# A nanobody against the UPF0235 protein A2Z35_02180

The target is A2Z35_02180, a small UPF0235 family protein from Actinobacteria bacterium RBG_19FT_COMBO_36_27.

Target sequence: MKTENVKLIITPNSAVSGVYGTYKDRIKIKLNSIPEKGRANKELIKFISNKTGVPRKNIKIIAGEKSIYKEISINHDKDLDLTSKLLSD

Starting nanobody: QVQLQESGGGLVQAGGSLRLSCAASGSNFSSYPMGWYRQAPGKEREFVAGINSIRSTTYADSVKGRFTISRDNDTVYLQMNSLKPEDTAVYYCAAGKGHSVYRPSGVDYWGQGTQVTVSS

A model of the two together, with the target as the first chain:
């Protein structure tokens, strides 16, 4: 098991959820969700889980829970860099 | 010609700290994933920590919270705190041109290794 830490910048209330490159070592993610913070955070975890195949329980917001500048922890046993998997779309 | 050179290994008592460095030469490594592996006698070489070009970090769960990987262009560092006798191994710097260094088969360049010995 490995723990991968990924820094993000989040834009909620977007027409289509997706990954939109990087900004200052953060992965830019737009979410199709209402900008209510609890809902956006749940949608973020769901989005990461679907993109990476990692169960939601293994994905945690470890910094910036109330901010667009977030850091997540992904605990997994996969052989690939999940940061690269997020960016490849 | 690409070369990776480790330094900072040595003998330390349990609970102590060491900082490993890996200097890369012969290419621009700032865009490559880099990391650290270790191999204890009679065991397979195992992943310790990795860092990619956007400084996302990955740790084996056995070292998470005790070890910190960082990079400065072509140099990668491993700060090892709260060392245990189980951390005794030869530590290898690793670099890959591919997508990850999480398996030995994904590593394109290895360092020569530096011995870390943790006494109780």
């Amino acid at each position: 098991m490995k723990t991968e830490n990924v820094k993000l910048i989040i834009t909620p209330n977007s027409a289509v959820s997706g990954v939109y490159g990087t900004y200052k070592d953060r992965i830019k993610i737009k979410l199709n969700s209402i900008p209510e913070k609890g809902r956006a955070n749940k949608e973020l975890i769901k989005f990461i889980s679907n993109k990476t195949g990692v169960p939601r329980k293994n994905i945690k917001i470890i910094a910036g829970e109330k901010s667009i500048y977030k850091e997540i922890s992904i605990n997994h046993d996969k052989d690939l860099d999940l940061t690269s998997k997020l960016l490849s779309d | 010609q690409v070369q990776l050179q480790e330094s900072g290994g040595g003998l330390v008592q349990a609970g102590g700290s060491l900082r490993l460095s890996c200097a890369a030469s012969g290419s621009n490594f700032s865009s490559y994933p880099m990391g650290w592996y270790r191999q204890a006698p009679g065991k397979e070489r195992e992943f310790v920590a990795g860092i990619n070009s956007i400084r996302s970090t990955t740790y084996a769960d056995s070292v998470k919270g005790r070890f910190t990987i960082s990079r400065d262009n072509d140099t990668v560092y491993l700060q090892m705190n709260s060392l245990k006798p189980e951390d005794t191994a030869v530590y290898y710097c690793a670099a890959g041109k591919g997508h990850s260094v999480y398996r030995p088969s994904g590593v394109d360049y290895w360092g020569q290794g530096t011995q870390v010995t943790v006494s109780s």

Numbering is sequential along each chain, without an antibody scheme. The site on the target comprises an N-terminal strand (Lys2 to Val6), a patch around Asp25, Ile27 and the helical Thr83, and a largely acidic loop (Asp77 to Asp81). The nanobody's CDR2 lies along the strand and over the patch, while CDR3 faces the loop.

All structures and binding effects described here come from computation, not experiment. Each trial mutates the nanobody and is compared with the working design, the best so far.

## CDR2 along the strand and patch

In trial 1, I54V/S56M is predicted to impair binding greatly. In the starting nanobody, Ile54 rests against target Asp25 and Thr83, and Ser56 hydrogen-bonds to that threonine. Valine shortens the first side chain and methionine removes the hydroxyl of the second. Either could matter, but the variant cannot be placed reliably on the target.

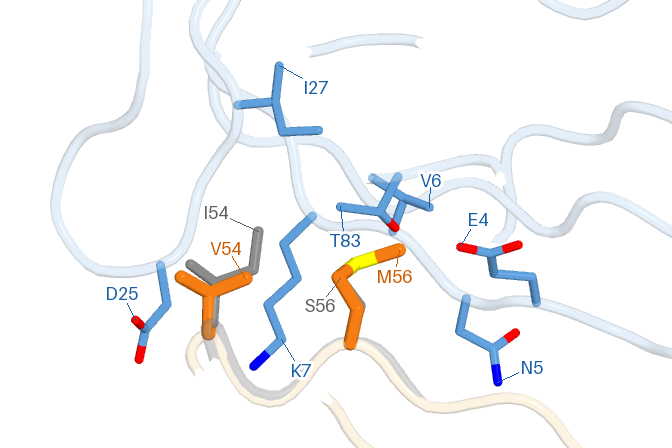
I54V/S56M laid onto the earlier pose near target Val6, Asp25, Ile27 and Thr83, with old side chains gray, new ones orange and target residues blue. Each close-up shows one of several predicted models, with close polar atoms joined by dashes; some don't hold up in repeat predictions, and the text doesn't count them.

Trial 2 makes T58Q/Y59Q, and predicted affinity decreases sharply. Thr58 lies against target Lys2 and Glu4, and Tyr59 pairs backbone to backbone with target Thr3. Glutamine could make the same backbone bond, yet no dependable pose emerges. The β-branched threonine and aromatic tyrosine may help hold this segment in shape.

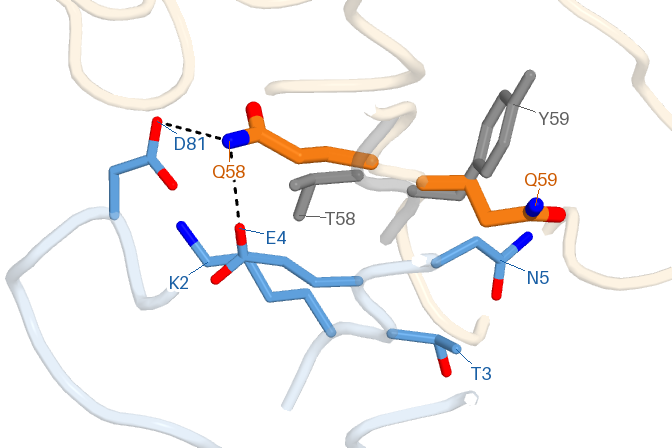
T58Q/Y59Q beside target Lys2, Thr3, Glu4 and Asn5.

With I54R/T57L, trial 3 gives a far poorer predicted binder. Thr57 ordinarily bonds to target Asn5 both between backbones and through a side-chain hydrogen bond. Leucine has no hydroxyl to offer, and arginine replaces the compact, nonpolar Ile54 with a long charged chain. The binding mode becomes uncertain.

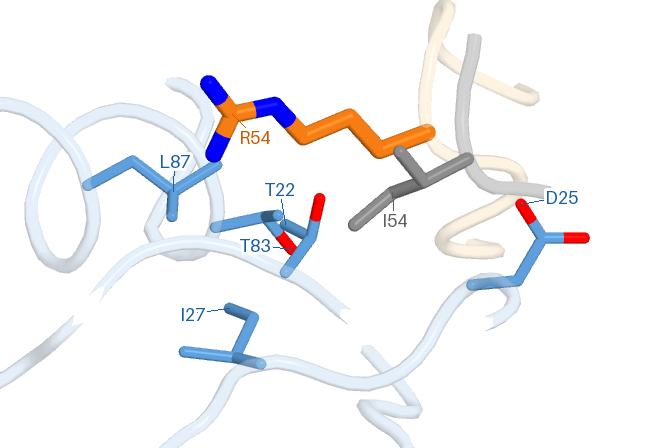
I54R laid onto the earlier pose near target Asp25, Ile27 and Thr83.

## CDR3 and the acidic loop

In trial 4, N28D/H99G/Y102H is predicted to improve binding. Positions 28 and 99 make no lasting contact before or after, and His102 lies against the same target residues as the tyrosine did: Lys2, Asp79, Leu80 and Asp81. A smaller ring that can donate or accept hydrogen bonds may suit these charged surroundings, but the contacts do not explain the gain. All three mutations enter the working design.

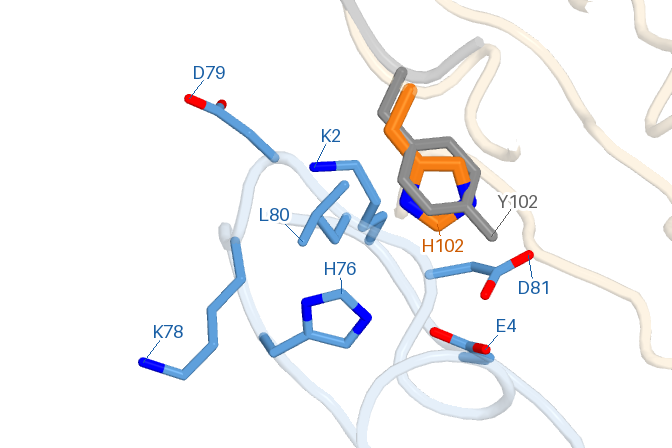
Y102H among target Lys2, Asp79, Leu80 and Asp81.

The predicted effect of T57G/S100N, in trial 5, is negative. Gly57 preserves the backbone pairing with target Asn5 but loses the other hydrogen bond to it. Ser100 had bonded to the backbone of target Asp79 and touched Leu80, whereas Asn100 finds no stable partner. The nanobody's Asn52 also loses a bond to target Thr83. The cost may be spread across both loops.

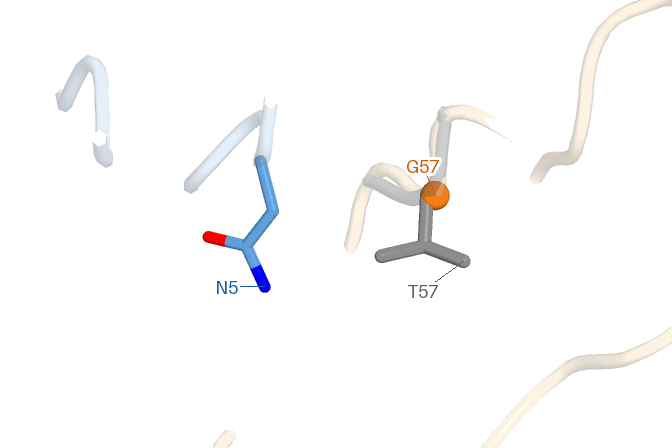
T57G opposite target Asn5.

## The strand pairing

Trial 6 introduces I54K/T57Y/T58Y, which is expected to be a much weaker binder. Two large rings replace the threonines facing target Lys2, Glu4 and Asn5, and a charge replaces Ile54 at the patch. Crowding along the paired strands is plausible, though the complex is too uncertain to show it.

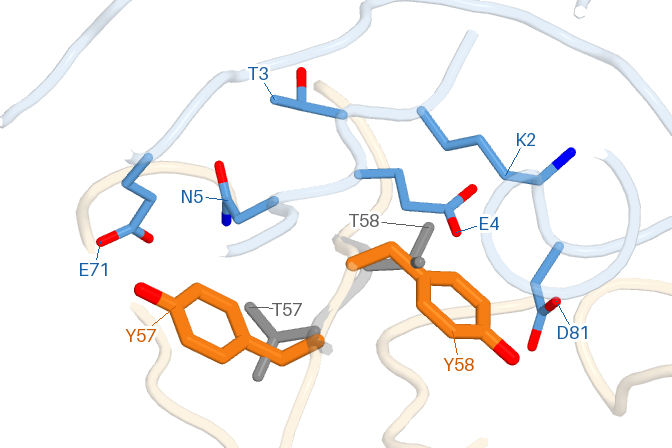
T57Y/T58Y laid onto the earlier pose along target Lys2 to Asn5.

For Y59W/S100N, in trial 7, predicted affinity decreases steeply. Trp59 retains the backbone bond and adds contact with target Thr3 and Asn5, and this time Asn100 keeps the serine's contacts with target Asp79 and Leu80. However, the nanobody's Thr57 loses its side-chain bond to target Asn5. The larger ring may disturb that polar pairing, so added contact need not be a benefit.

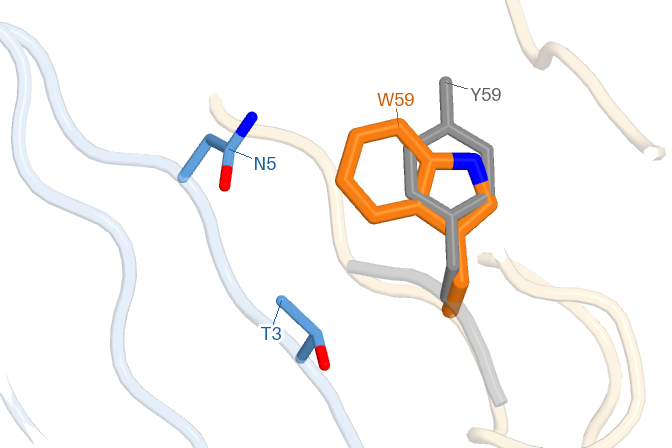
Y59W beside target Thr3 and Asn5.

## Around target Asp79

Trial 8, S31G/R103L, is predicted to impair binding severely. Ser31 in CDR1 has no persistent contact, but Arg103 lies against target Asp79 and forms a salt bridge with it. Leucine cannot pair with that charge, and no reliable pose remains. The missing bridge is a reasonable suspect, although glycine could also loosen CDR1.

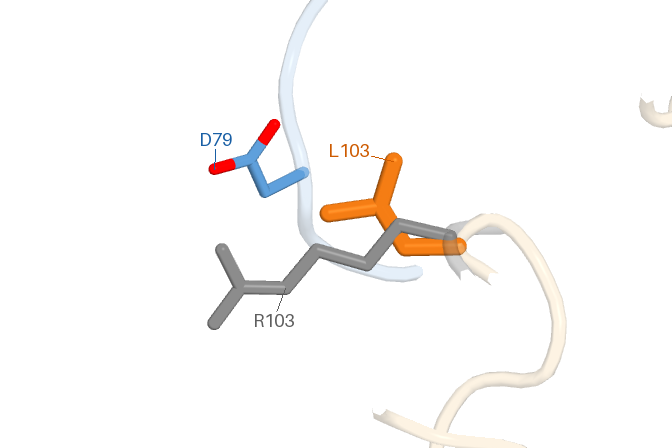
R103L near target Asp79.

With P33A/G106R, in trial 9, predicted affinity increases. Position 33 stays out of contact, while Arg106 reaches target Leu80, which the glycine did not. The nanobody's Ser100 and His102 both gain hydrogen bonds to target Asp81. Extra positive charge should suit the acidic loop, though replacing a proline and a glycine may also reshape the CDRs. Both mutations are carried forward.

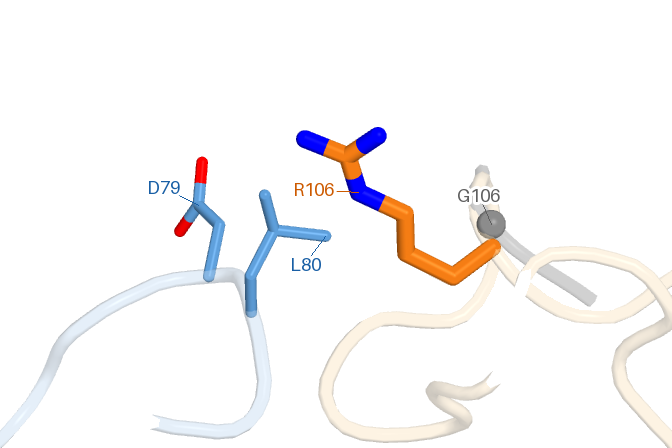
G106R beside target Asp79 and Leu80.

Trial 10 makes R103W/P104R and yields a better predicted binder. Trp103 gives up the salt bridge and lies against target Lys78 and Asp79, while Arg104 makes no more lasting contact than the proline did. Arg106 now takes over the bridge to target Asp79. This suggests that position 103 can do without a charge when a neighbor supplies one, a substitute absent in trial 8.

Elsewhere, the nanobody's Ser56 gains contact with target Val6, and its Ser100 shifts from target Leu80 to Asp81. Its Asn52 loses a bond to target Asp81, and its Asp61 no longer touches target Lys2. Both mutations join the working design.

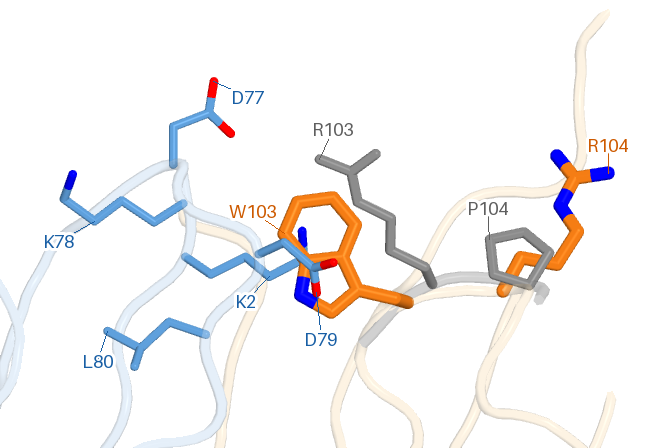
R103W/P104R near target Lys78, Asp79 and Leu80.

## CDR2 and its neighbors

In trial 11, the predicted effect of N52H/Y59W is strongly negative. His52 trades the asparagine's hydrogen bond with target Thr83 for simple contact there and a bond to target Ser84. Trp59 again touches target Thr3 and Asn5, and Thr57 again loses its side-chain bond to the latter. The nanobody's Lys64 loses its bond to target Thr3, and Ile54 leaves target Asp25, although Arg55 and Ser56 gain contact with the patch. The recurring loss at Thr57 supports the inference that tryptophan disturbs the strand pairing.

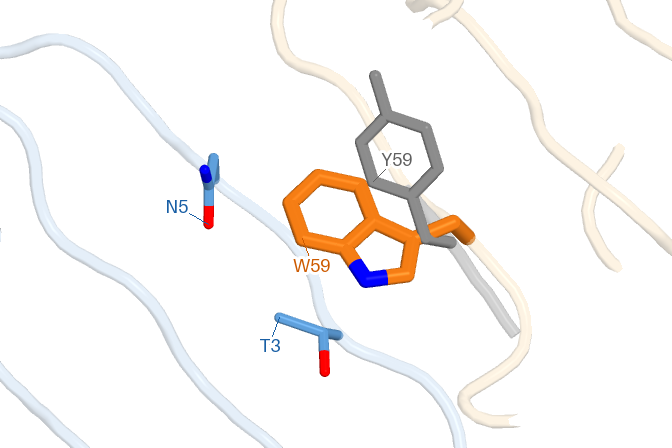
Y59W next to target Thr3 and Asn5.

I54V/R106P, in trial 12, is expected to be a far weaker binder. In the working design, Ile54 touches target Ile27 as well as Asp25 and Thr83, and valine may fill that space less well. Proline removes the salt bridge to target Asp79 and constrains the CDR3 backbone. With both regions altered, the model settles on no clear arrangement.

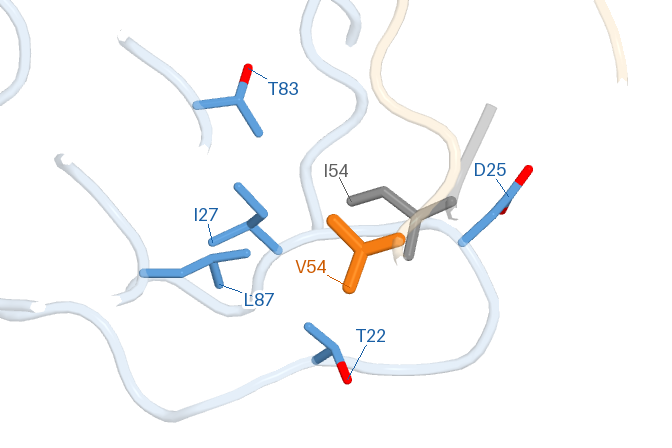
I54V near target Asp25, Ile27 and Thr83.

Trial 13 makes I54M/Y59F, and predicted affinity decreases. Met54 keeps contact with target Asp25 but turns from Ile27 and Thr83 toward Thr22 and Arg26. Phe59 preserves the backbone bond to target Thr3. The nanobody's Trp103 gains contact with target Asp77 and a bond to the backbone of Lys78, without offsetting the loss. Methionine may fit the patch less snugly, though the missing tyrosine hydroxyl could also contribute.

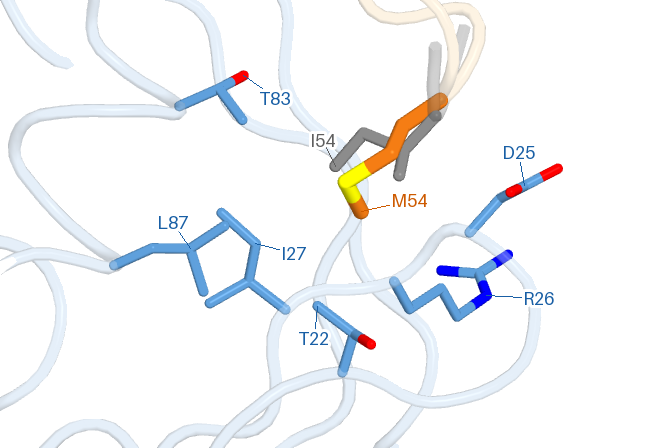
I54M among target Thr22, Asp25, Arg26, Ile27 and Thr83.

Y59F/G99A/H102L, in trial 14, is a much poorer predicted binder, with no trustworthy pose. By now His102 hydrogen-bonds to target Lys2 and the backbone of Leu80, and touches Glu4 and Asp81, linking strand and loop. Leucine lacks its polar ring, and alanine may restrict CDR3 where Gly99 only grazes target Asp81. Since Phe59 allowed a defined complex in trial 13, suspicion falls mainly on the CDR3 pair.

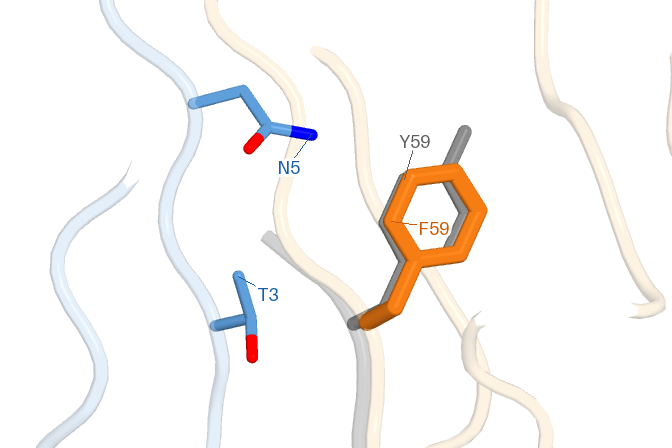
Y59F opposite target Thr3 and Asn5.

Trial 15, Y59N/R106L, is predicted to impair binding heavily. Asparagine removes the aromatic ring from the residue paired with target Thr3, and leucine removes the charge facing target Asp79. The nanobody's position is unresolved. As in trials 8 and 12, a large loss accompanies removal of the bridging arginine, though never as the sole mutation.

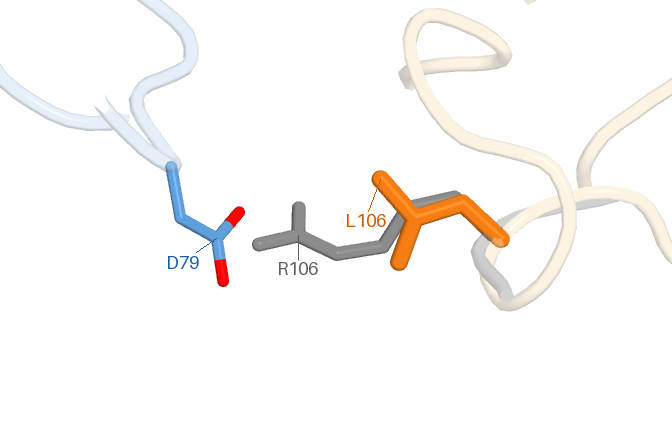
R106L laid onto the earlier pose near target Asp79.

With I54V/S56F/Y59D, in trial 16, predicted affinity decreases drastically. Ser56 sits against target Val6 and bonds to Thr83, a setting that probably leaves little room for phenylalanine. Valine trims the contact at position 54, and aspartate places a charge on the segment paired with target Thr3. Without a credible pose, their effects cannot be separated.

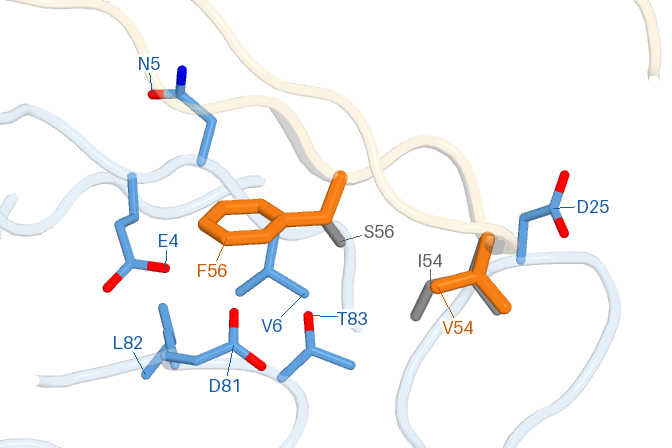
I54V/S56F laid onto the earlier pose near target Val6, Asp25 and Thr83.

In trial 17, the predicted effect of S53G/I54R is large and negative. Ser53 only brushes target Asp25, so glycine may act mainly by loosening CDR2. Arginine might seem suited to that aspartate, but the nanobody's Arg55 already pairs with it, and position 54 also faces the nonpolar target Ile27. As with the earlier positive charges at position 54, no well-defined complex results.

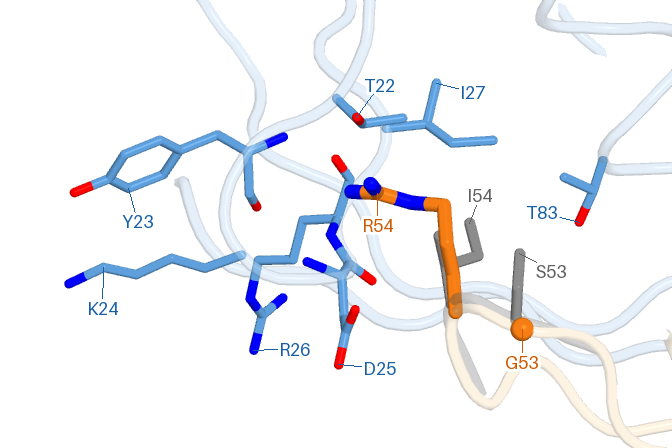
S53G/I54R laid onto the earlier pose near target Asp25, Ile27 and Thr83.

## The interface as a whole

The best design is that of trial 10, carrying N28D/P33A/H99G/Y102H/R103W/P104R/G106R. It is expected to be a much stronger binder than the starting nanobody, and its interface is modelled with confidence.

Final nanobody: QVQLQESGGGLVQAGGSLRLSCAASGSDFSSYAMGWYRQAPGKEREFVAGINSIRSTTYADSVKGRFTISRDNDTVYLQMNSLKPEDTAVYYCAAGKGGSVHWRSRVDYWGQGTQVTVSS

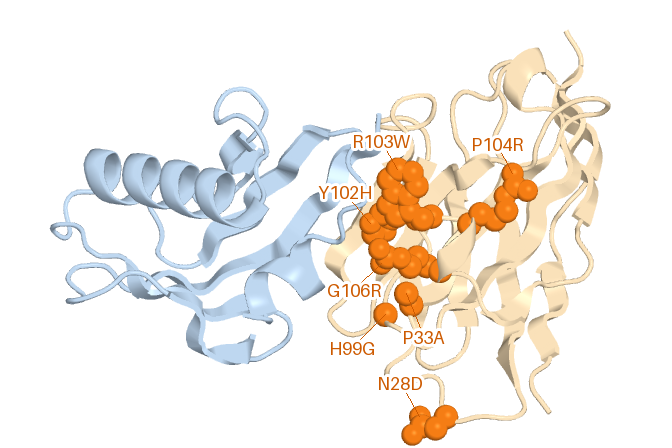
The final complex, with the target pale blue, the nanobody pale orange and side chains that differ from the start as orange spheres.

Along the target's strand, the predictions favor the original CDR2: compact Thr57 and Thr58, and Tyr59, with backbone pairing to target Asn5 and Thr3. The framework extends this contact through Phe47 on target Lys2, Asp61 on target Met1, Thr3 and Asn75, and Lys64 on target Thr3. At the patch, they favor branched, nonpolar Ile54, small polar Asn52 and Ser56 bonding to target Thr83, and Arg55 paired with target Asp25.

At the acidic loop, they favor a small Ser100 against target Asp81, a polar ring at 102, a broad aromatic side chain at 103 over target Lys78 and Asp79, and an arginine, here Arg106, bridging to target Asp79.

Because mutations were always combined, these preferences remain inferences. The predictions argue against added bulk at nanobody positions 56 to 59, a charge or altered shape at 54, and leaving target Asp79 without a positive partner.